# Interface mutations in a minibinder against a Lactobacillales N-acetyltransferase

A target tyrosine, contacted by both the third strand and the helix of a 63-residue minibinder, lay at the center of the site on this N-acetyltransferase from Lactobacillales. All structures and binding outcomes here were computed predictions, and none was measured.

Target sequence: MRHVLAKDATLLYKWSQNPIYAERANFTSYKDLNAAKRGAELLERRKYSFIICLNNDKAVGLIELYSRGVSQSLQNTKEIGFLLDQEYWHQGLMTEACKALIDYAFTNLNQTEIWAGVKPDNVASRNLIERLGFKYKYQVAYPCLLNQEPLVENYYLLVNQ

Starting binder: PRYEDVRFTVIRKSPTEVAIIAEYGGRRLTATLFFDPDEDPEIVRKGVQAPQYRLWQMLELLQ

The two are predicted to dock like this:
């Protein structure tokens, strides 16, 4: 895994144009390449946003840890989000990337909890996080912006030991 | 808007449902948390705080 760089804008734009990633990973839909360039710059400044690479350095996915909020009670908890290029699904790549990032969060960042939000119909992501030991806790229905269906996510928790 | 400029209201609507309302600049967004009535109260309490952050991000998009 490597940090996101501004040069990843083309790849991020490609992923943003395929609705399966918006549907499954809540990946931002960039309207054009200039929007994707701004998005890559924002991700580059984030502390725990990483590109998943193959051994030949081909970028195939995105994985992140992000804060769940600014409150005192959320300082030791993170949320994990991930996206893998559809061509590389079902090969264990995302499972290994998640394991590495979770271990880093618990061991090096001293986090106590990691949360994952998964849409109810995203069976692949649900199965992945359940295999990693995440447990279902609650559902949230978010308001959608104009012209969209309400966003519903099931939230799962993984506790550090 | 800054996170601290948003007004948040939390309403327990039932034993299994909490509404989280975020208001700024004449706009109002509502998220709803659904949970098992037997769920750990601390899990529910923390679960309210995460949607507040998401609603703030949505209010930024509406500017």
């Amino acid at each position: 895994m490597r940090h996101v760089l501004a040069k990843d804008a083309t790849l991020l734009y490609k992923w943003s144009q395929n609705p399966i990633y918006a549907e499954r990973a809540n990946f931002t839909s960039y309207k054009d390449l200039n929007a994707a360039k701004r998005g890559a710059e924002l991700l580059e400044r984030r502390k725990y946003s990483f590109i998943i690479c193959l051994n030949n350095d081909k970028a195939v996915g995105l994985i992140e840890l992000y804060s769940r909020g600014v409150s005192q009670s959320l300082q030791n908890t993170k949320e994990i989000g991930f996206l893998l290029d559809q061509e590389y699904w079902h090969q264990g790549l995302m499972t290994e990337a998640c394991k590495a990032l979770i271990d880093y969060a618990f061991t090096n960042l001293n986090q106590t909890e990691i949360w994952a939000g998964v849409k109810p119909d995203n069976v692949a992501s649900r199965n992945l996080i359940e295999r990693l030991g995440f447990k279902y806790k609650y559902q949230v229905a978010y308001p959608c912006l104009l012209n969209q269906e309400p966003l519903v996510e099931n939230y799962y928790l993984l506790v550090n030991q | 808007p800054r996170y601290e400029d948003v007004r948040f209201t939390v309403i327990r609507k039932s034993p299994t449902e909490v509404a989280i309302i975020a208001e700024y600049g004449g706009r109002r967004l509502t998220a709803t948390l659904f949970f098992d009535p037997d769920e750990d109260p601390e899990i529910v309490r923390k679960g309210v705080q995460a949607p507040q952050y998401r609603l703030w991000q949505m209010l930024e998009l509406l500017q």

Each mutant was built on and compared with the template, the best design at that point. Mutated residues belong to the binder, and their contact partners to the target.

## The pairing strand and the helix

The first mutant changed threonine 30 to isoleucine, lysine 46 to isoleucine and glutamine 49 to aspartate. Strand residue Thr30 had grazed the target, while on the helix Lys46 formed a salt bridge with Glu113 and Gln49 hydrogen-bonded to Ser73. This variant was predicted to bind far less tightly. No reliable pose emerged to show why.

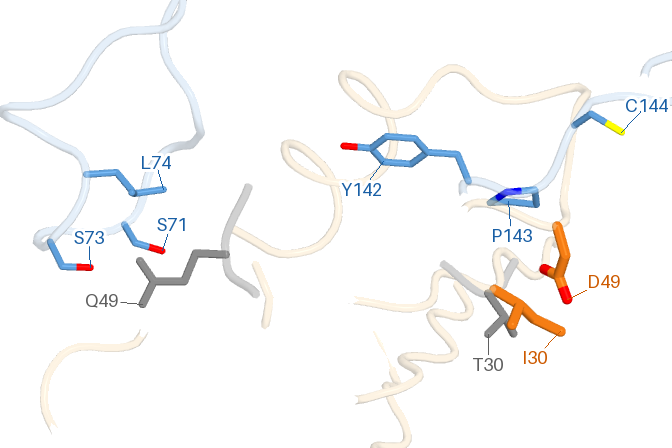
Glutamine 49 to aspartate and threonine 30 to isoleucine, overlaid on the template pose near target Ser73 and Tyr142, with old side chains gray, new ones orange and target residues blue. Dashes in these pictures mark polar contacts in a single prediction; the discussion ignores those that don't recur across predictions.

Leucine 33 to phenylalanine came with phenylalanine 35 to histidine. Strand residue Leu33 had rested on Tyr138, which loop residue Phe35 only brushed. The pair likely won on predicted binding and became the template. Phe33 reached both Tyr138 and Val140, suggesting better hydrophobic coverage, although His35 may also have contributed.

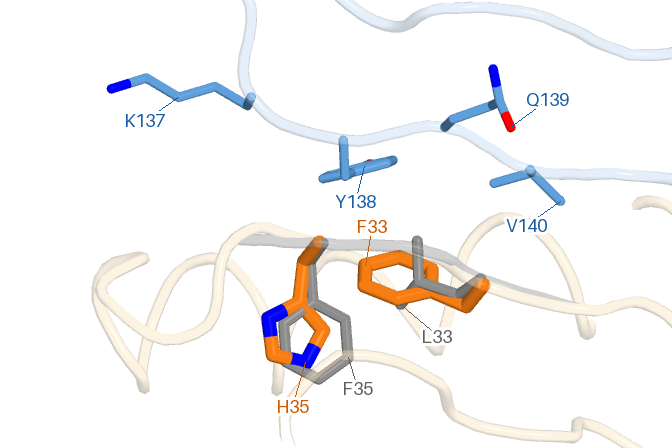
Leucine 33 to phenylalanine and phenylalanine 35 to histidine, beside target Tyr138 and Val140.

Threonine 30 to methionine, arginine 54 to tyrosine and leucine 62 to phenylalanine altered a marginal strand contact and helix contacts with Tyr142 and Leu145. Modelled affinity was lowered. Both new rings kept the old partners, leaving the loss unexplained.

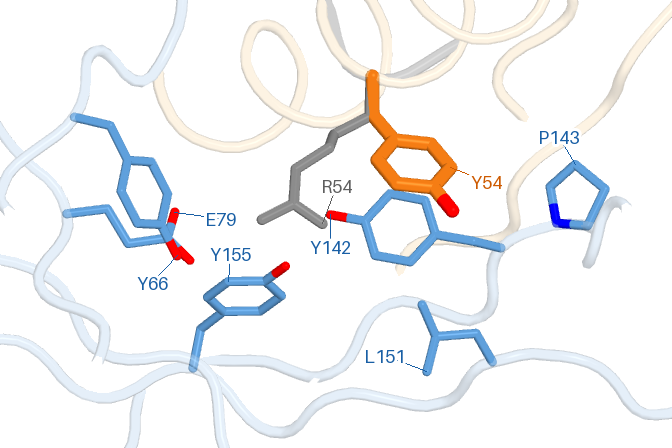
Arginine 54 to tyrosine, near target Tyr142 and Glu79.

Alanine 31 to lysine and arginine 54 to lysine replaced two residues lying against Tyr142. Predicted binding went down sharply, with no dependable pose. A long, charged side chain may not have fitted the alanine's space, but neither mutation was tested alone.

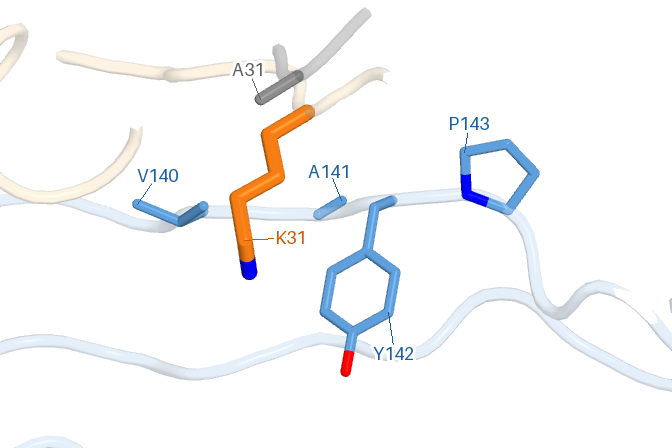
Alanine 31 to lysine, beside target Tyr142.

Tyrosine 3 to asparagine, leucine 29 to tyrosine and methionine 58 to phenylalanine followed. Loop residue Tyr3 had contacted Val70, strand residue Leu29 met Pro143, and helix residue Met58 spanned Tyr142, Pro143 and Leu145. The result was much poorer computed binding. Both Asn3 and binder Tyr53 lacked contact with Val70, Tyr29 only grazed Pro143, and Phe58 kept Pro143 alone. Thinner packing on both target loops was a plausible cause.

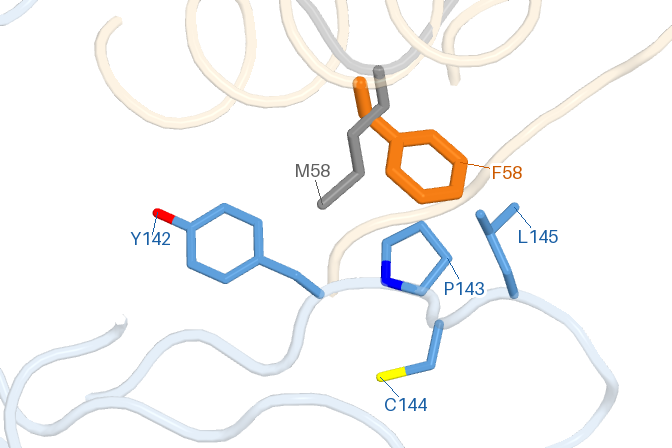
Methionine 58 to phenylalanine, near target Tyr142, Pro143 and Leu145.

## The helix face and neighboring positions

Leucine 29 to isoleucine, lysine 46 to glutamate and tyrosine 53 to serine changed residues touching Pro143, Ser73 and the Arg68–Val70 loop, respectively. They produced roughly equivalent predicted binding. Ile29 kept Pro143, Ser53 hydrogen-bonded to the Val70 backbone, and Glu46 paired with Arg68 but approached the like-charged Glu113. New polar contacts may have offset repulsion and lost ring packing.

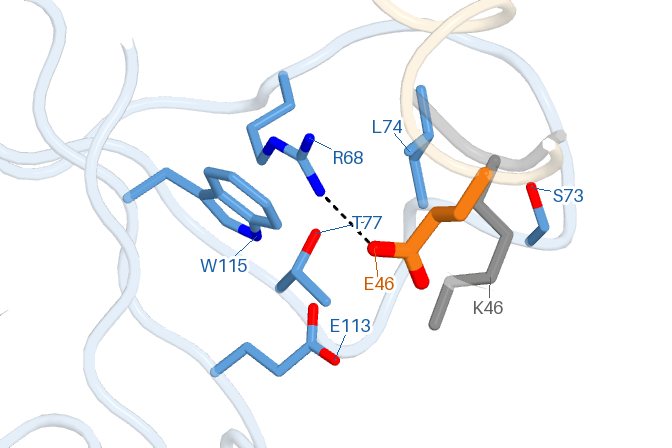
Lysine 46 to glutamate, near target Arg68 and Glu113.

Arginine 54 to isoleucine, leucine 55 to isoleucine and methionine 58 to valine altered the helix patch covering Tyr142, Pro143 and Leu145. The variant was expected to bind far less tightly and could not be placed reliably. Three beta-branched residues, which generally suit helices less well, may have disturbed this segment.

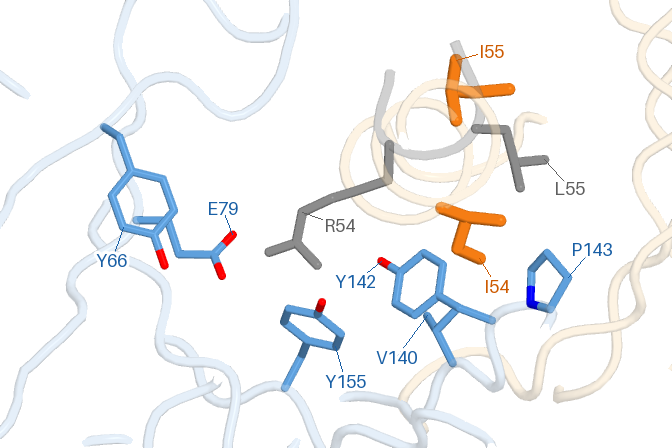
Arginine 54 and leucine 55 each to isoleucine, overlaid on the template pose near target Tyr142 and Pro143.

Phenylalanine 34 to threonine joined glycine 47 to alanine and glutamine 49 to aspartate. Phe34 had lain against Gln139, Gly47 had skimmed Tyr138, and Gln49 had hydrogen-bonded to Ser71 and Ser73. The mutant likely tied on modelled binding. Thr34 kept only the backbone bond to Gln139, and Asp49 still bonded to Ser73. Ala47 packed against Tyr138, perhaps balancing contacts lost by binder Phe33 and Ile43.

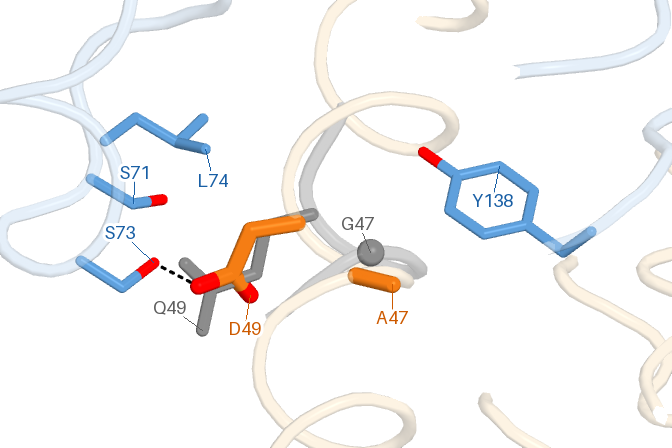
Glutamine 49 to aspartate and glycine 47 to alanine, near target Ser73 and Tyr138.

## Around the target's strand tyrosines

Threonine 30 to isoleucine, phenylalanine 33 to glutamine and tyrosine 53 to phenylalanine changed the marginal strand position and the rings on Tyr138/Val140 and Arg68–Val70. Predicted affinity was lowered. All three kept their partners, so the contacts gave no clear reason.

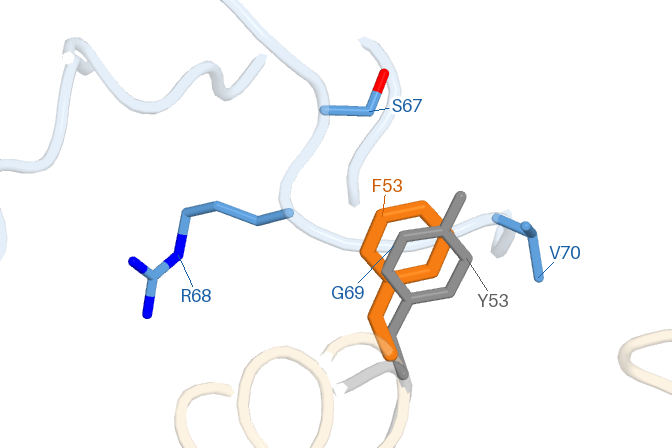
Tyrosine 53 to phenylalanine, beside target Arg68, Gly69 and Val70.

Phenylalanine 33 to tyrosine was combined with alanine 50 to glutamine and proline 51 to aspartate, at helix positions touching Arg68 and Val140. Computed binding went down. Gln50 and Asp51 both hydrogen-bonded to Tyr142, but burying polar groups may have cost more than those bonds returned.

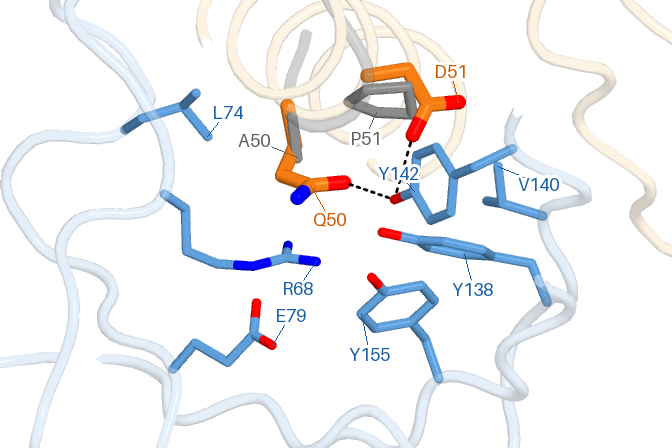
Alanine 50 to glutamine and proline 51 to aspartate, near target Arg68, Val140 and Tyr142.

Phenylalanine 33 to tryptophan, glutamate 39 to valine and leucine 62 to valine altered the ring on Tyr138, a loop residue grazing Lys137 and the Leu145 contact. The outcome was poorer predicted binding. Packing partners were unchanged, and the cause remained unclear.

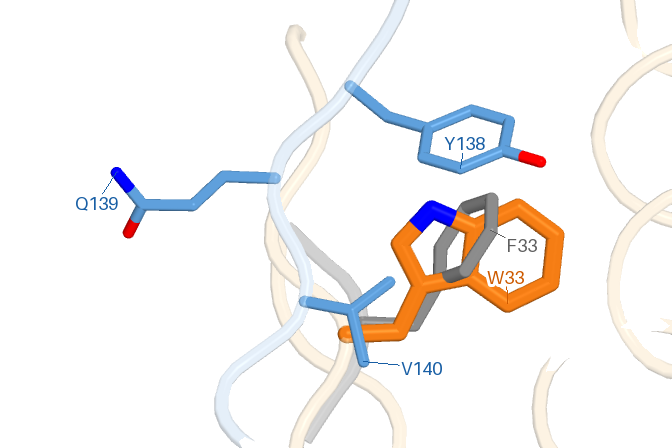
Phenylalanine 33 to tryptophan, beside target Tyr138 and Val140.

Histidine 35 to tyrosine and arginine 54 to asparagine replaced a light contact with Lys137 and Tyr138 and a firmer one with Tyr142. They produced looser modelled binding, although Asn54 added a hydrogen bond to Tyr142. Every mutant lacking Arg54 had fared worse, suggesting that its length or charge mattered, though none isolated it.

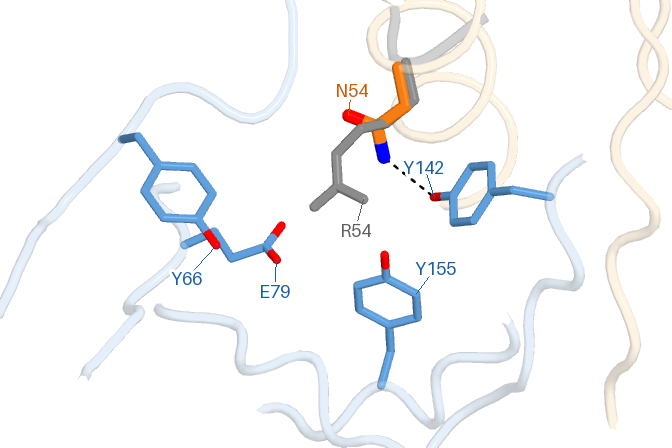
Arginine 54 to asparagine, near target Glu79 and Tyr142.

## The strand pairing and the target's glycine loop

Threonine 32 to arginine, glutamate 39 to threonine and tyrosine 53 to leucine came next. Thr32 had shared a backbone hydrogen bond with Ala141, Glu39 had brushed Tyr136 and Lys137, and Tyr53 had covered Arg68–Val70. The variant was predicted to bind more tightly and became the template. Arg32 kept the backbone bond, while Leu53 touched only Gly69. New packing of binder Gln49 on Ser71 and Pro51 on Tyr142 may have helped, but no single mutation could be credited.

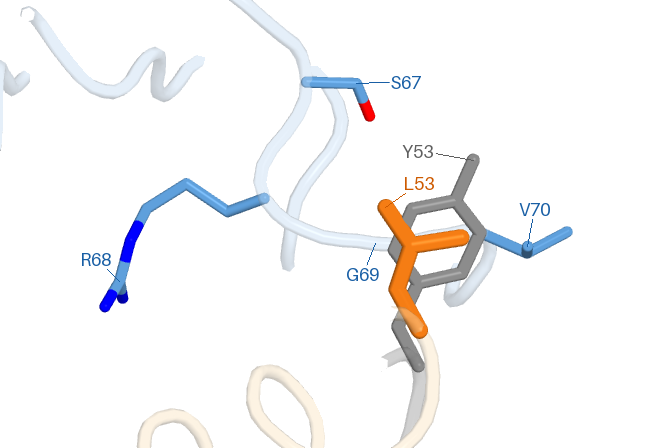
Tyrosine 53 to leucine, beside target Arg68, Gly69 and Val70.

Arginine 32 to glutamate, phenylalanine 33 to tryptophan and leucine 55 to tryptophan changed the partners of Ala141, Tyr138/Val140 and Pro143. The mutant likely lost on predicted binding, by a wide margin. Trp55 met Tyr142 instead of Pro143, while binder Ile43 left Tyr138 and Pro51 left Val140. The two bulky rings may have shifted the helix.

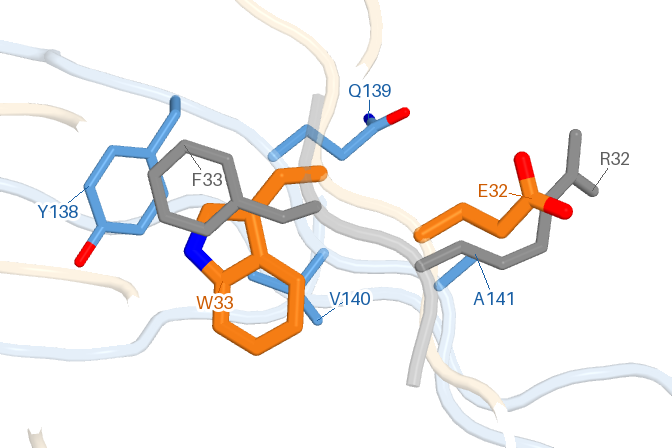
Phenylalanine 33 to tryptophan and arginine 32 to glutamate, along target Tyr138–Ala141.

Phenylalanine 33 to leucine, threonine 39 to glutamate and proline 51 to threonine altered contacts with Tyr138/Val140, Lys137 (faintly) and Val140/Tyr142. Computed affinity was neither clearly raised nor lowered. Leu33 kept both partners and Thr51 only skimmed its own, a loss perhaps offset by contacts such as binder Ala31 on Tyr142.

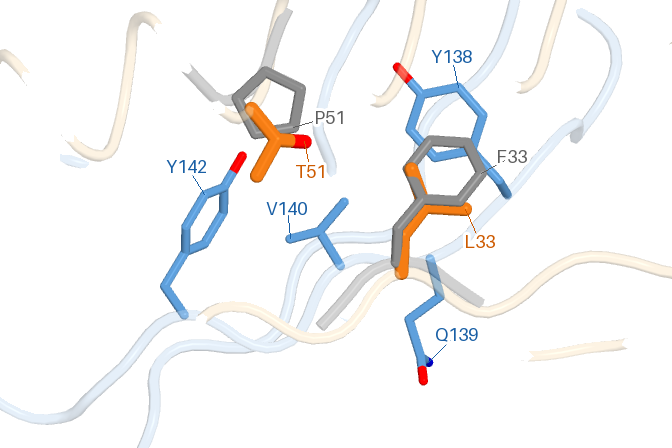
Phenylalanine 33 to leucine and proline 51 to threonine, near target Tyr138, Val140 and Tyr142.

Phenylalanine 33 to leucine and proline 51 to threonine were then joined by phenylalanine 34 to leucine, opposite Gln139. Predicted binding stayed about level. Leu34 preserved both packing and backbone bonding, suggesting that a ring was dispensable there. Binder Lys46 lost its Glu113 salt bridge without evident net cost.

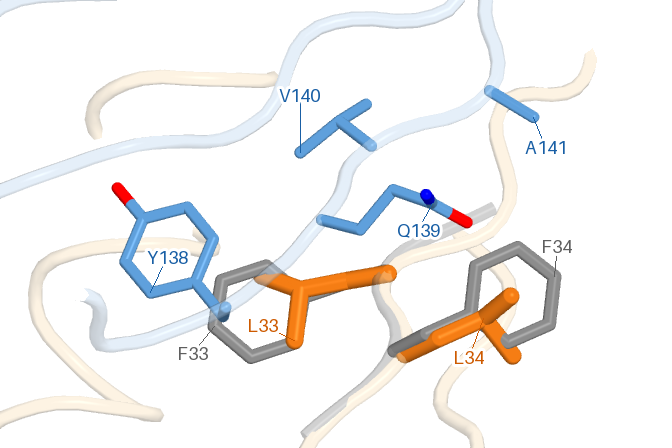
Phenylalanines 33 and 34 each to leucine, along target Tyr138–Ala141.

Phenylalanine 33 to leucine and proline 51 to threonine, both at Val140 contacts, were also tested as a pair. Modelled binding was essentially unaffected. Leu33 again reached Tyr138 and Val140, apparently enough despite the lighter touch of Thr51.

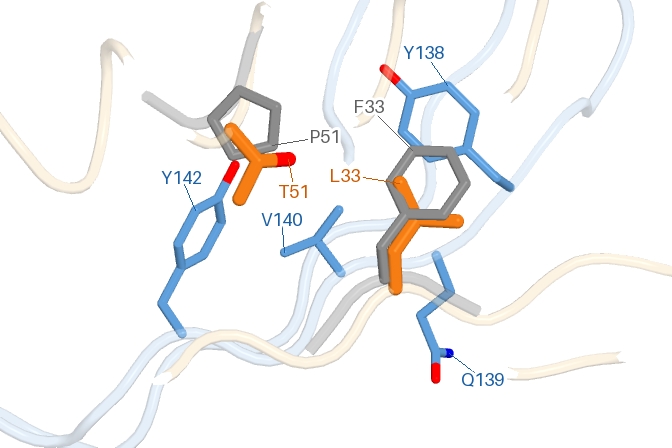
Phenylalanine 33 to leucine and proline 51 to threonine, around target Val140.

Threonine 39 to glutamate and proline 51 to threonine were combined with leucine 53 to tyrosine. The old residues had grazed Lys137, rested on Val140 and Tyr142, and touched Gly69, respectively. The combination produced tighter predicted binding and was carried forward. Tyr53 again covered Arg68–Val70 and binder Met58 regained Tyr142, while Glu39 and Thr51 made only faint contacts. Broader loop coverage was a plausible reason, although Tyr53 was not isolated and an earlier mutant had improved while losing it.

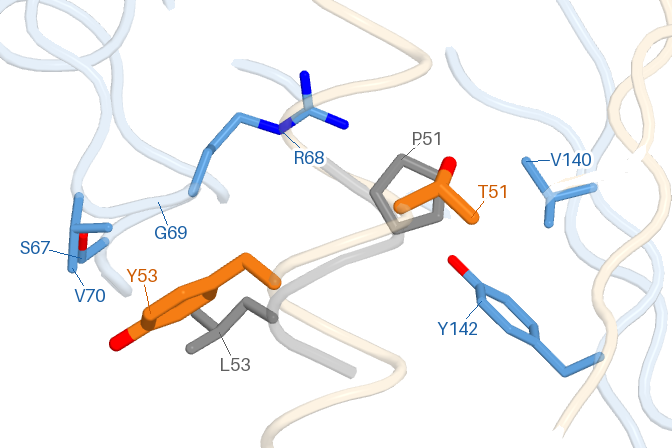
Leucine 53 to tyrosine and proline 51 to threonine, near target Arg68–Val70, Val140 and Tyr142.

Phenylalanine 34 to tryptophan, glycine 47 to glutamine and leucine 62 to isoleucine changed residues facing Gln139, Tyr138 and Leu145. The variant was expected to bind less tightly. Trp34 added Ala141, and Gln47 hydrogen-bonded to Arg68 and Tyr138, but binder Ile43 lost Lys137 and Met58 lost Tyr142. The added bulk may have displaced existing packing.

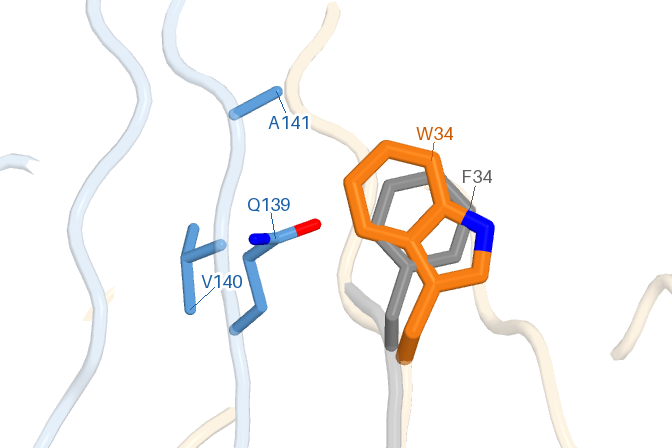
Phenylalanine 34 to tryptophan, beside target Gln139 and Ala141.

## The whole interface

Best design overall: PRYEDVRFTVIRKSPTEVAIIAEYGGRRLTARFFHDPDEDPEIVRKGVQATQYRLWQMLELLQ

This design was predicted to bind far better than the start, with a confidently modelled interface. Its net mutations were threonine 32 to arginine, leucine 33 to phenylalanine, phenylalanine 35 to histidine and proline 51 to threonine.

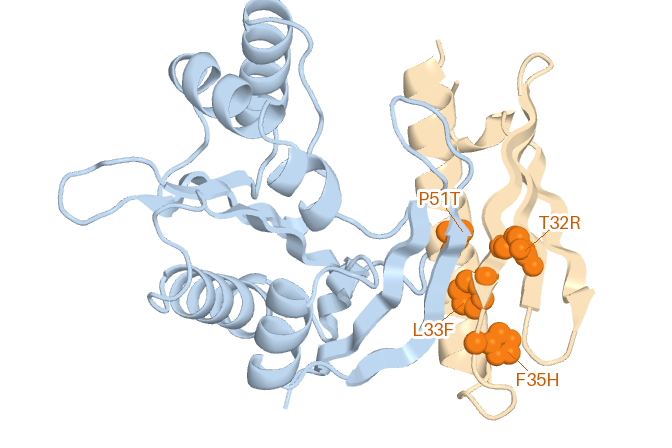
The final complex, with the target pale blue, the binder pale orange and side chains differing from the start as orange spheres.

The predictions favored a binder strand whose positions 32 and 34 paired through the backbone with target Ala141 and Gln139. Between them, phenylalanine suited Tyr138 and Val140, with leucine comparable in later mutants. Position 34 tolerated smaller side chains. On the helix, the best design placed Tyr53 on the target's Arg68–Val70 loop, supported by binder Tyr3 and Ala50, while polar Lys46 and Gln49 appeared more replaceable. It set the long, positive Arg54 against target Tyr142 and covered Pro143 and Leu145 with aliphatic Leu29, Leu55, Met58 and Leu62.

The predictions disfavored mutants that put aromatic rings into that aliphatic patch, clustered beta-branched residues in the helix, replaced Arg54, put lysine at position 31, or gave position 33 a polar or larger side chain. Because mutations came in groups, these preferences remained inferences. Overall, preserving close nonpolar packing fared better in the models than adding hydrogen bonds.